The target is the MGS-like domain of the multifunctional protein URA2 from Saccharomyces cerevisiae.

Target sequence: FKLPKKNILLSIGSYKEKQELLSSVQKLYNMGYKLFATSGTADFLSEHGIAVQYLEVLNKDDDDQKSEYSLTQHLANNEIDLYINLPSANRFRRPASYVSKGYKTRRLAVDYSVPLVTNVKCAKLLIEAISRNITLDVSERDAQTSHRTITLP

Starting binder sequence: GEDERQKNLKQVARIMVKLLKKIAKKGGKKIDEDFLKQFKQELDEAIKKAKDIDDDEEIYDELADIFEKYLEKLKKQ

Predicted starting complex, target first:
């Protein structure tokens, strides 16, 4: 049995929201989703036994040589199907002149039409809705992808 | 409250639409305007029903059923 790849990028700023979303991410991992994460999120998920590919925002000089680690290139090249970006607590609002890496990547997701989730409750809702089965790949008209009810607590 | 819940559900629906379009494109399937209109209408009706539903799990199940239904329609193309 082989699951089709579905590429999900995760960047979760607060530890509380990392913990809150952990069971949802575990479901995606167990279903065979290919997961990408930024540094703090990648460390957290790896510590919990969830294999992810590390991505970061690179400068121009490094971006061409380290494209497998480039978040920007993965967004631009249509290699991310869903971006879950949960920024850290709202009390860290910044003046308009400050541009964080998180803000830049959210803007890039919008520019490249990558579906973007920025709220933990929305992320949990969406993951629950899409985790019901393995039919998210519609590339083949194939009877062997029949509907199955599988309960995985 | 209920306004925040409705806002979140509408955001999920918008993301589901974008995700369905991306899945269809990646799978070489086509979405015409009528197909998309029907999908959006079913999501909107489910969200309106959520006002009368206390159990969030029921809402999740209905949205998931709708999403799965339209994925199956794409697979049958």
């Amino acid at each position: 049995f082989k699951l089709p790849k579905k590429n999900i990028l995760l960047s979760i700023g607060s530890y509380k929201e990392k913990q809150e979303l952990l069971s949802s991410v575990q479901k995606l991992y167990n279903m065979g989703y290919k997961l990408f994460a930024t540094s703090g999120t990648a460390d957290f998920l790896s510590e919990h036994g969830i294999a992810v590919q590390y991505l970061e925002v690179l400068n121009k000089d490094d971006d061409d040589q380290k494209s497998e680690y480039s978040l920007t290139q993965h967004l631009a090249n249509n290699e991310i199907d869903l971006y879950i970006n949960l920024p850290s607590a709202n009390r860290f609002r910044r003046p308009a002149s400050y541009v964080s890496k998180g803000y830049k990547t959210r803007r890039l997701a919008v520019d490249y039409s990558v579906p973007l989730v920025t709220n933990v409750k929305c992320a949990k809702l969406l993951i629950e809705a899409i985790s019901r089965n393995i039919t998210l790949d519609v590339s083949e008209r194939d009877a062997q992808t029949s509907h199955r009810t599988i309960t995985l607590p | 409250g209920e306004d925040e819940r409705q806002k979140n559900l509408k955001q999920v629906a918008r993301i589901m639409v974008k995700l369905l379009k991306k899945i269809a494109k990646k799978g070489g399937k086509k979405i015409d305007e009528d197909f998309l209109k029907q999908f959006k209408q079913e999501l909107d009706e489910a969200i309106k029903k959520a006002k009368d539903i206390d159990d969030d799990e029921e809402i999740y199940d209905e949205l998931a059923d709708i999403f799965e239904k339209y994925l199956e329609k794409l697979k049958k193309q």

Every structure and outcome described here is computed, and none is measured.

The first design mutates binder Asp65 to Gln, at a helix 3 position with no stable target contact. Computed against the baseline, initially the starting sequence, the mutation is neutral for binding and is not kept. Gln65 also makes no lasting contact, which may explain the indifference, although the pose shifts and binder Glu57 gains a salt bridge with target Arg132.

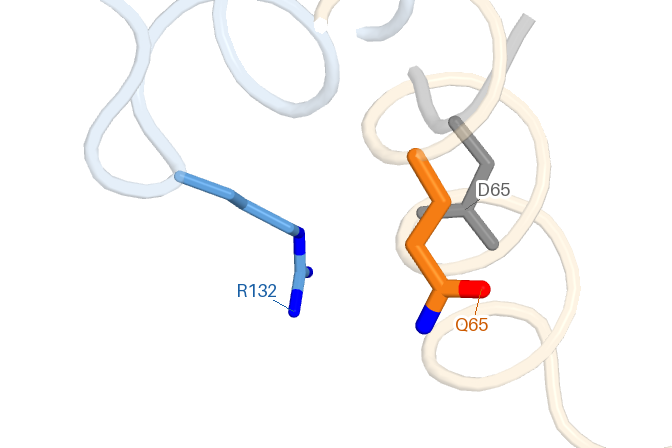
Asp65 to Gln near target Arg132, with the old side chain gray, the new one orange and target residues blue. Dashes in these pictures mark polar contacts in a single prediction; a bond that most other predictions lack is treated as absent in the text.

The next design mutates Lys22 to Asn in binder helix 1. The lysine hydrogen-bonds to target Asn78 and the Ile80 backbone, and rests against Asp81 and Pro115. Predicted binding is on par with the baseline, which stands. The shorter asparagine only grazes target Ser113 and Pro115, but the binder shifts so that its Leu19 meets target Leu126 and its Glu68 meets target Asn133, perhaps offsetting the loss.

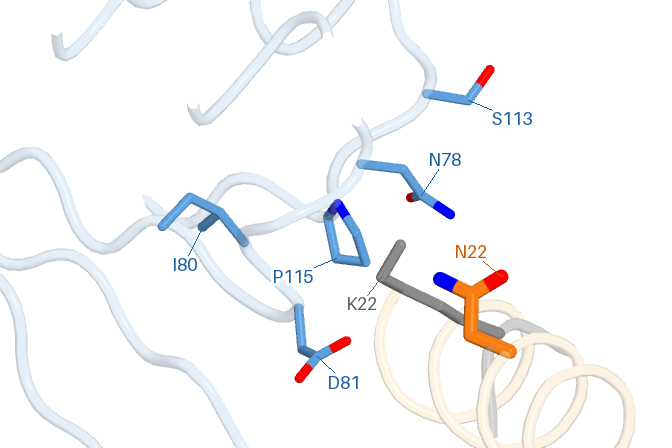
Lys22 to Asn, with target Asn78, Ile80, Asp81, Ser113 and Pro115.

Binder Gln11, which lies against target Cys122, is mutated to Glu. This is predicted to leave binding about unchanged, so the baseline remains. The similarly shaped glutamate preserves the contact, suggesting that fit matters more here than charge. In the altered pose, target Asn133 hydrogen-bonds to the binder's Ala64 backbone and touches its Glu68.

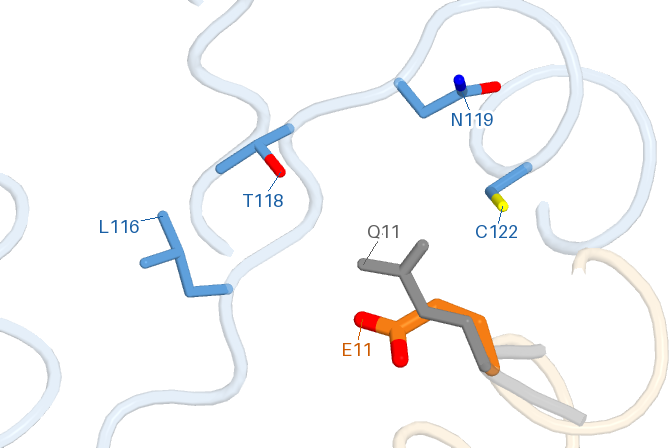
Gln11 to Glu, with target Leu116, Thr118, Asn119 and Cys122.

Three mutations in binder helix 3 follow together: Glu68 to Asp, Leu71 to Met and Lys76 to Arg. Glu68 brushes target Asn133, while the others have no steady partner. The design likely ranks alongside the baseline as a binder and is set aside. With the pose shifted, Asp68 skims target Arg132 and Asn133, Arg76 stays free, and binder Met71 and Ile23 reach target Leu3 and Lys6, respectively. These additions apparently count for little.

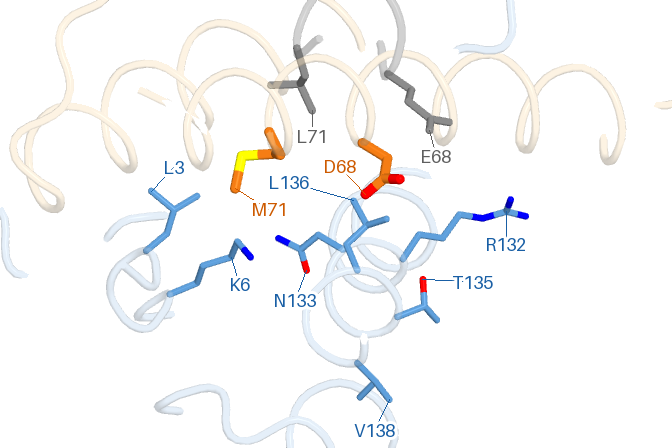
Glu68 to Asp and Leu71 to Met, with target Leu3, Lys6, Arg132 and Asn133.

Another design combines Ile15 to Asn, Lys22 to Asn and Ala24 to Ser. Binder Ile15 sits against target Val117 and Leu126, Lys22 has its contacts around target Asn78 and Asp81, and Ala24 has no regular partner. Computed against the baseline, the combination is negative for binding and is dropped. No reliable pose emerges. Since Asn22 alone is tolerated, a polar group at the hydrophobic Ile15 site is a plausible cause, though this mutation is not isolated.

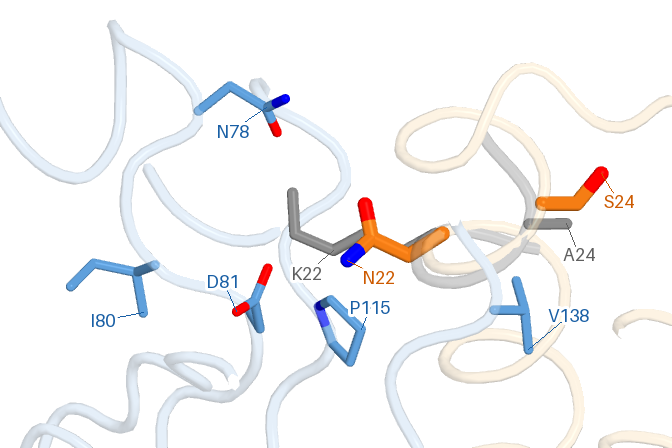
Lys22 to Asn and Ala24 to Ser, overlaid on the baseline pose, with target Asn78, Asp81, Pro115 and Val138.

The binder next receives Lys29 to Phe, Phe67 to Asn and Glu68 to His. Lys29 lies in a loop without a stable target contact, Phe67 leans on target Ile130, and Glu68 lightly touches target Asn133. Modelled binding is worse than that of the baseline, which is retained. The binder cannot be placed with confidence. Losing the aromatic ring at position 67 could disturb the interface or the binder's own packing, but the three effects cannot be separated.

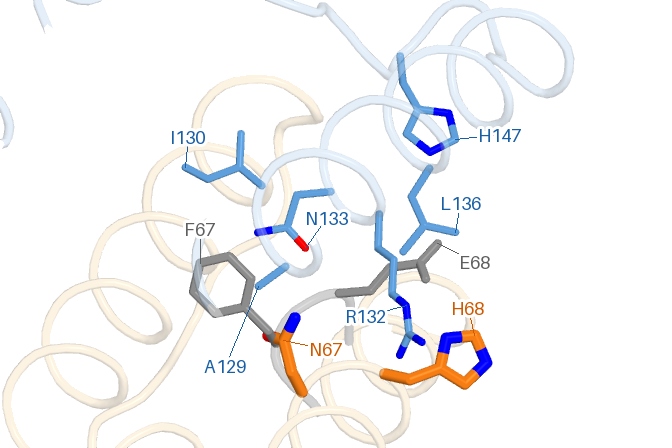
Phe67 to Asn and Glu68 to His, with target Ala129, Ile130, Arg132 and Asn133.

Lys26 to Leu, Leu71 to Tyr and Glu72 to Asn are then introduced together. Of these binder residues only Lys26 steadily engages the target, through a salt bridge with Asp81. The set is predicted to make a poorer binder than the baseline and is discarded. The pose is uncertain. Leucine cannot pair with a carboxylate, so the missing bridge is a reasonable suspect, though the other mutations may contribute.

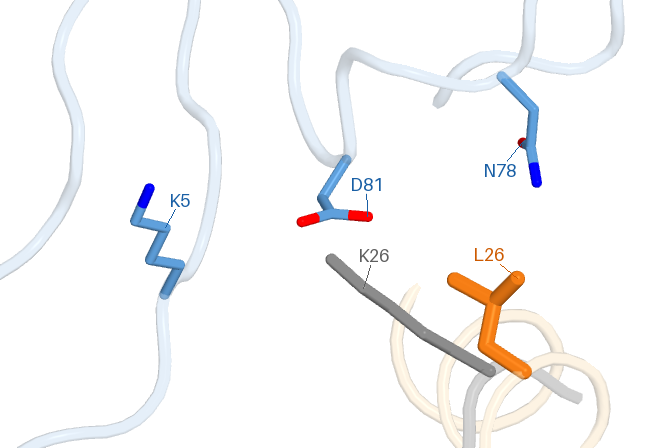
Lys26 to Leu, overlaid on the baseline pose, with target Lys5, Asn78 and Asp81.

Binder Glu68, with its slight contact to target Asn133, is now mutated alone to Thr. The design likely ranks level with the baseline as a binder and is not adopted. The pose moves and Thr68 hydrogen-bonds to Asn133. Such a bond may gain little if it merely replaces bonds to water.

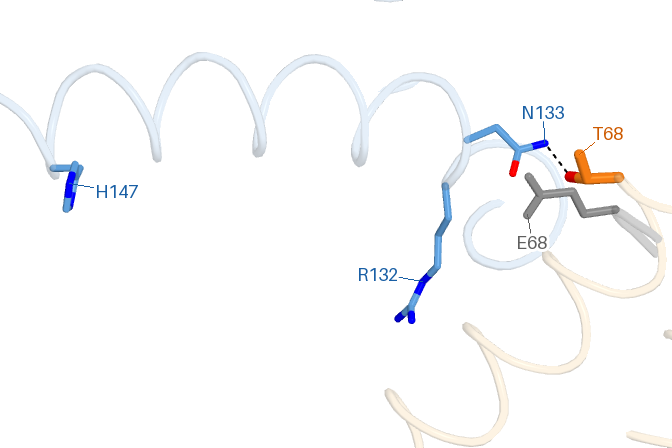
Glu68 to Thr, with target Arg132, Asn133 and His147.

In binder helix 3, Tyr60 to Arg replaces a ring that lies against target Leu125 and Glu128. The computed effect on binding is flat, and the baseline holds. Despite a shift in pose, arginine packs against the same residues. Its long aliphatic stem can probably stand in for the ring.

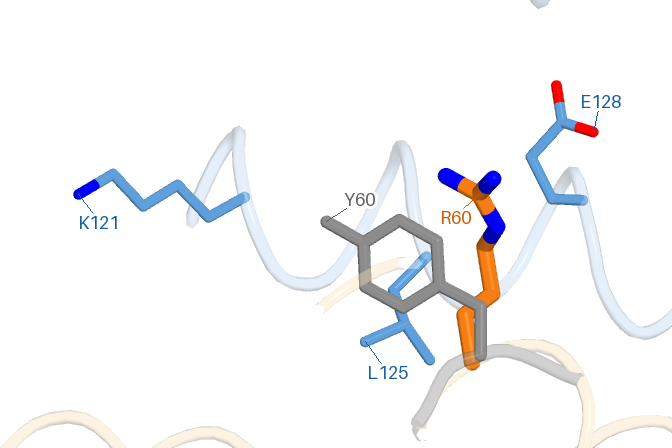
Tyr60 to Arg, with target Lys121, Leu125 and Glu128.

Binder Asn8, a helix 1 neighbour of target Cys122, is mutated to Phe. Predicted binding falls below that of the baseline, and the mutation is rejected. No dependable pose is found. The bulky ring may not fit where the smaller amide approaches the target helix.

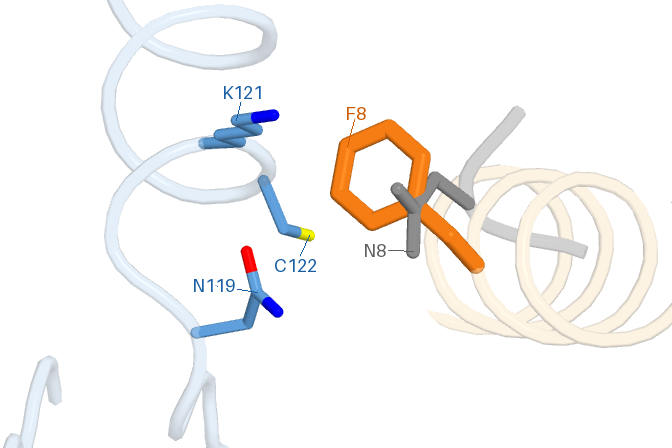
Asn8 to Phe, with target Asn119, Lys121 and Cys122.

The following design mutates binder Gly27 to Gln, late in helix 1, where there is no persistent target contact. It is predicted to be a weaker binder than the baseline and is not kept. Its placement is unresolved, and the contacts offer no explanation. One possibility is that glycine permits a backbone turn that glutamine disfavors.

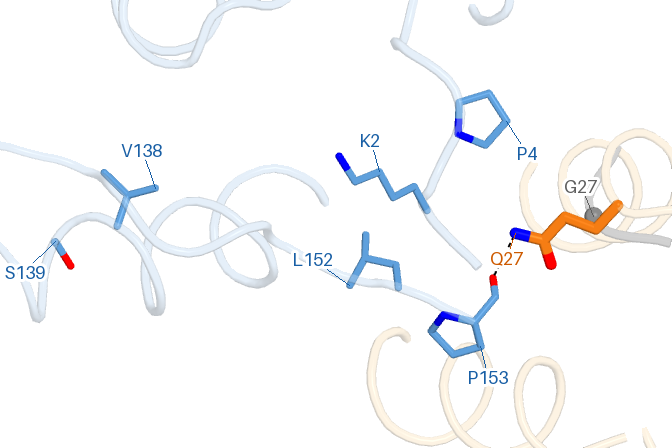
Gly27 to Gln, with target Lys2, Pro4, Val138 and Ser139.

Binder Lys26, the salt-bridge partner of target Asp81, is mutated by itself to Tyr. The design likely ranks below the baseline as a binder and is abandoned. It has no well-defined pose. Both uncharged replacements at this position appear in poorer designs, and this single mutation strengthens the inference that the positive charge matters.

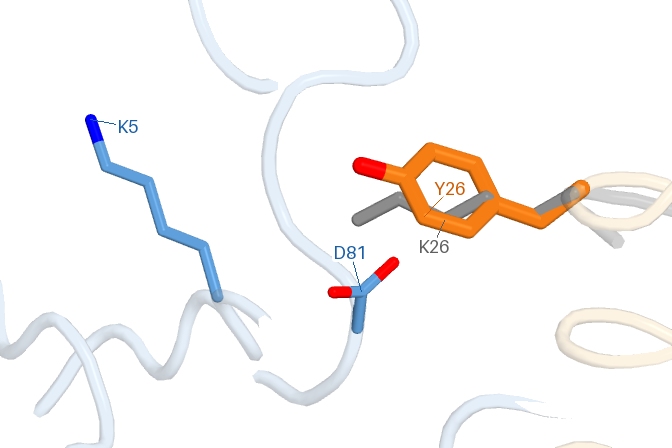
Lys26 to Tyr, overlaid on the baseline pose, with target Lys5 and Asp81.

Met16 to His alters a binder residue that only brushes target Leu126 and Ala129. Computed against the baseline, it is strongly negative for binding and is discarded. No credible pose remains. The light contacts hardly account for so large an effect, but a rigid, polar ring may suit these hydrophobic surroundings poorly or disrupt the packing of the binder's helices.

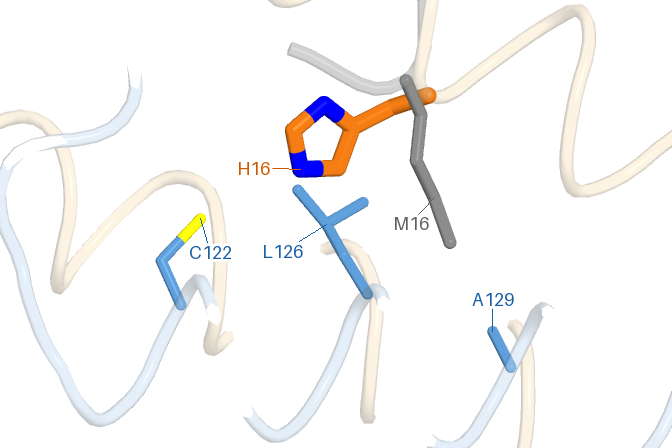
Met16 to His, with target Cys122, Leu126 and Ala129.

Near the binder's C terminus, Lys75, which grazes target Asp137, is mutated to Arg. Predicted binding is better than that of the baseline, and this design takes its place. Arg75 hydrogen-bonds to the backbone of target Thr135 and Asp137 and lies against Val138, plausibly because a guanidinium group can donate bonds in several directions. The pose also shifts, giving target Arg132 a salt bridge with binder Glu57 and a contact with binder Tyr60.

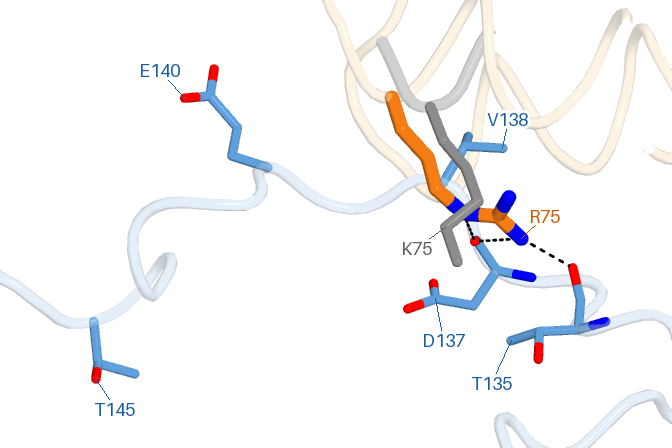
Lys75 to Arg, with target Thr135, Asp137 and Val138.

Lys22 to Asn is revisited on the Arg75 baseline, where the binder's lysine hydrogen-bonds to target Asn78 and rests on Asp81 and Pro115. The mutation is predicted to give a far better binder and is carried forward. Asn22 now hydrogen-bonds to the backbone of target Ser113, a residue it only grazed before. The pose adopted with Arg75 probably brings the short amide within reach, showing how a neutral mutation can become valuable in another background.

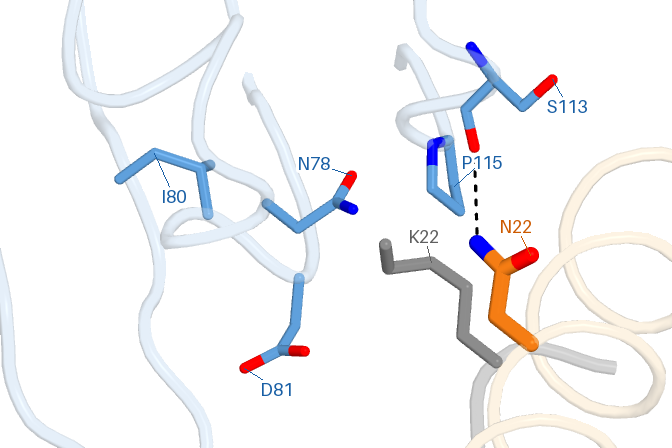
Lys22 to Asn, with target Asn78, Asp81, Ser113 and Pro115.

Binder Asp61, which forms a salt bridge with target Arg132 in this baseline, is mutated to Arg. The design likely ranks far below the baseline as a binder and is rejected. The pose can no longer be assigned reliably. Reversing the charge removes an attraction and presumably sets two arginines against each other.

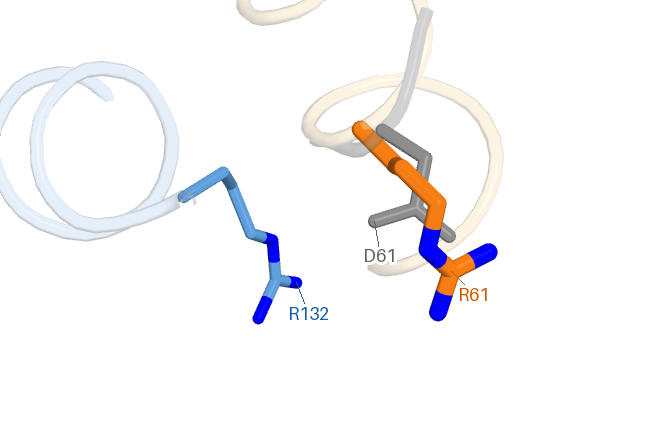
Asp61 to Arg, overlaid on the baseline pose, with target Arg132.

The next design combines Lys18 to Gln, Tyr60 to Leu and Phe67 to Tyr. Binder Lys18 touches target Pro115, Tyr60 covers target Leu125, Glu128 and Arg132, and Phe67 now rests on target Ile134 and Leu136. Computed against the baseline, the set is positive for binding, and all three are kept. Gln18 retains Pro115, Leu60 lies against target Glu128 and Ala129, and Tyr67 has no steady contact.

As the binder resettles, its Glu4 forms a salt bridge with target Lys121, its Ile15 reaches target Pro115, and its Glu57 packs against target Arg132. Binder Leu9, Val12 and Ile23 lose target Leu125, Cys122 and Asp137, respectively. The gain may reflect this overall reseating and cannot be assigned to one mutation.

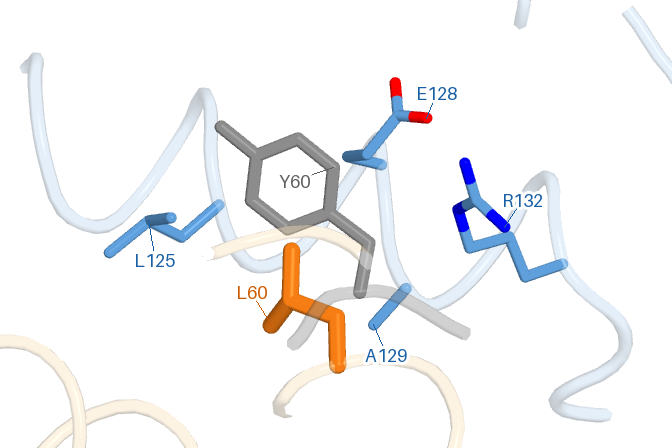
Tyr60 to Leu, with target Leu125, Glu128, Ala129 and Arg132.

Binder Asp65, still without a stable target partner, is mutated to Arg. Expected binding matches that of the baseline, which stays. The pose shifts, but Arg65 finds no partner either. As with glutamine earlier, the position seems tolerant because it does not engage the target.

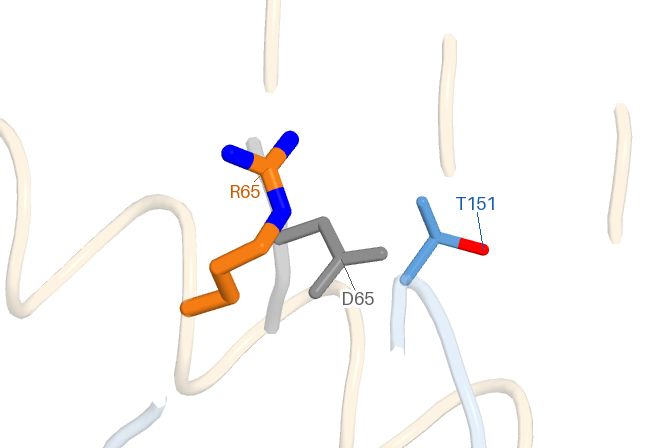
Asp65 to Arg, with target Thr151.

Asp61 to Arg is examined on the current baseline, where the binder's aspartate both packs against target Arg132 and forms a salt bridge with it. The mutation is predicted to leave a poorer binder and is not kept. In the shifted pose Arg61 has no lasting contact, binder Leu19 loses target Pro115, and binder Ala64 gains target Ala129. The penalty is smaller than before, but both results point to a preference for negative charge here.

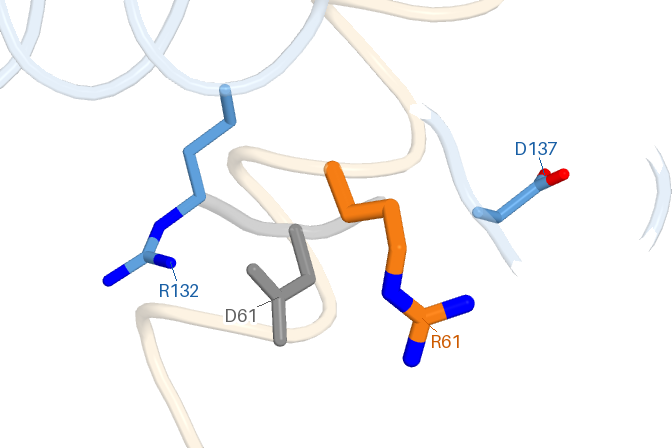
Asp61 to Arg, with target Arg132 and Asp137.

The best design overall carries Lys18 to Gln, Lys22 to Asn, Tyr60 to Leu, Phe67 to Tyr and Lys75 to Arg. It is predicted to bind far better than the starting design, with a confidently modelled interface.

Its sequence is: GEDERQKNLKQVARIMVQLLKNIAKKGGKKIDEDFLKQFKQELDEAIKKAKDIDDDEEILDELADIYEKYLEKLRKQ

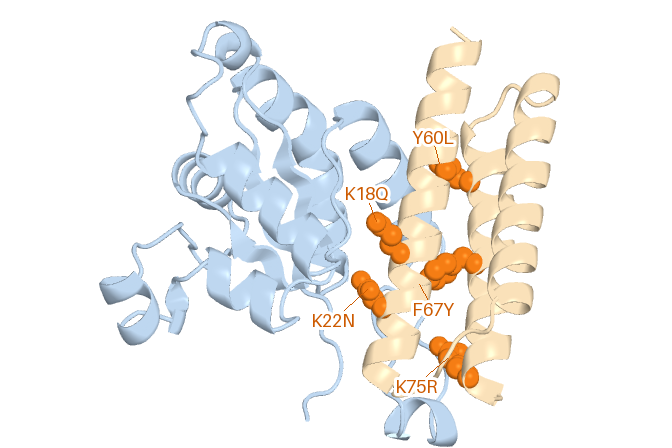
The whole final complex, with the target pale blue, the binder pale orange and side chains that differ from the start as orange spheres.

Against this target, the predictions favor a hydrophobic face on binder helix 1, with Val12, Ile15 and Leu19 covering target Pro115, Val117, Leu125 and Leu126. Beside it, binder Gln11 meets target Cys122, Gln18 meets target Pro115, and the short amide of Asn22 bonds to the target's Ser113 backbone. On helix 3, position 60 accepts varied side chains able to pack near target Glu128, with leucine in the best design.

Complementary charges complete the modelled interface: binder Glu4 pairs with target Lys121, Lys26 with target Asp81, and Glu57 and Asp61 with target Arg132, although Glu57 also lies near the like charge of target Glu128. Arginine is favored at binder position 75, even though it is not among the final contacts, whereas position 65 appears tolerant. The predictions argue against a positive charge at binder position 61, loss of the charge at 26, a bulky ring at 8, histidine at 16 and glutamine in place of Gly27. Less certainly, they also disfavor asparagine at positions 15 and 67.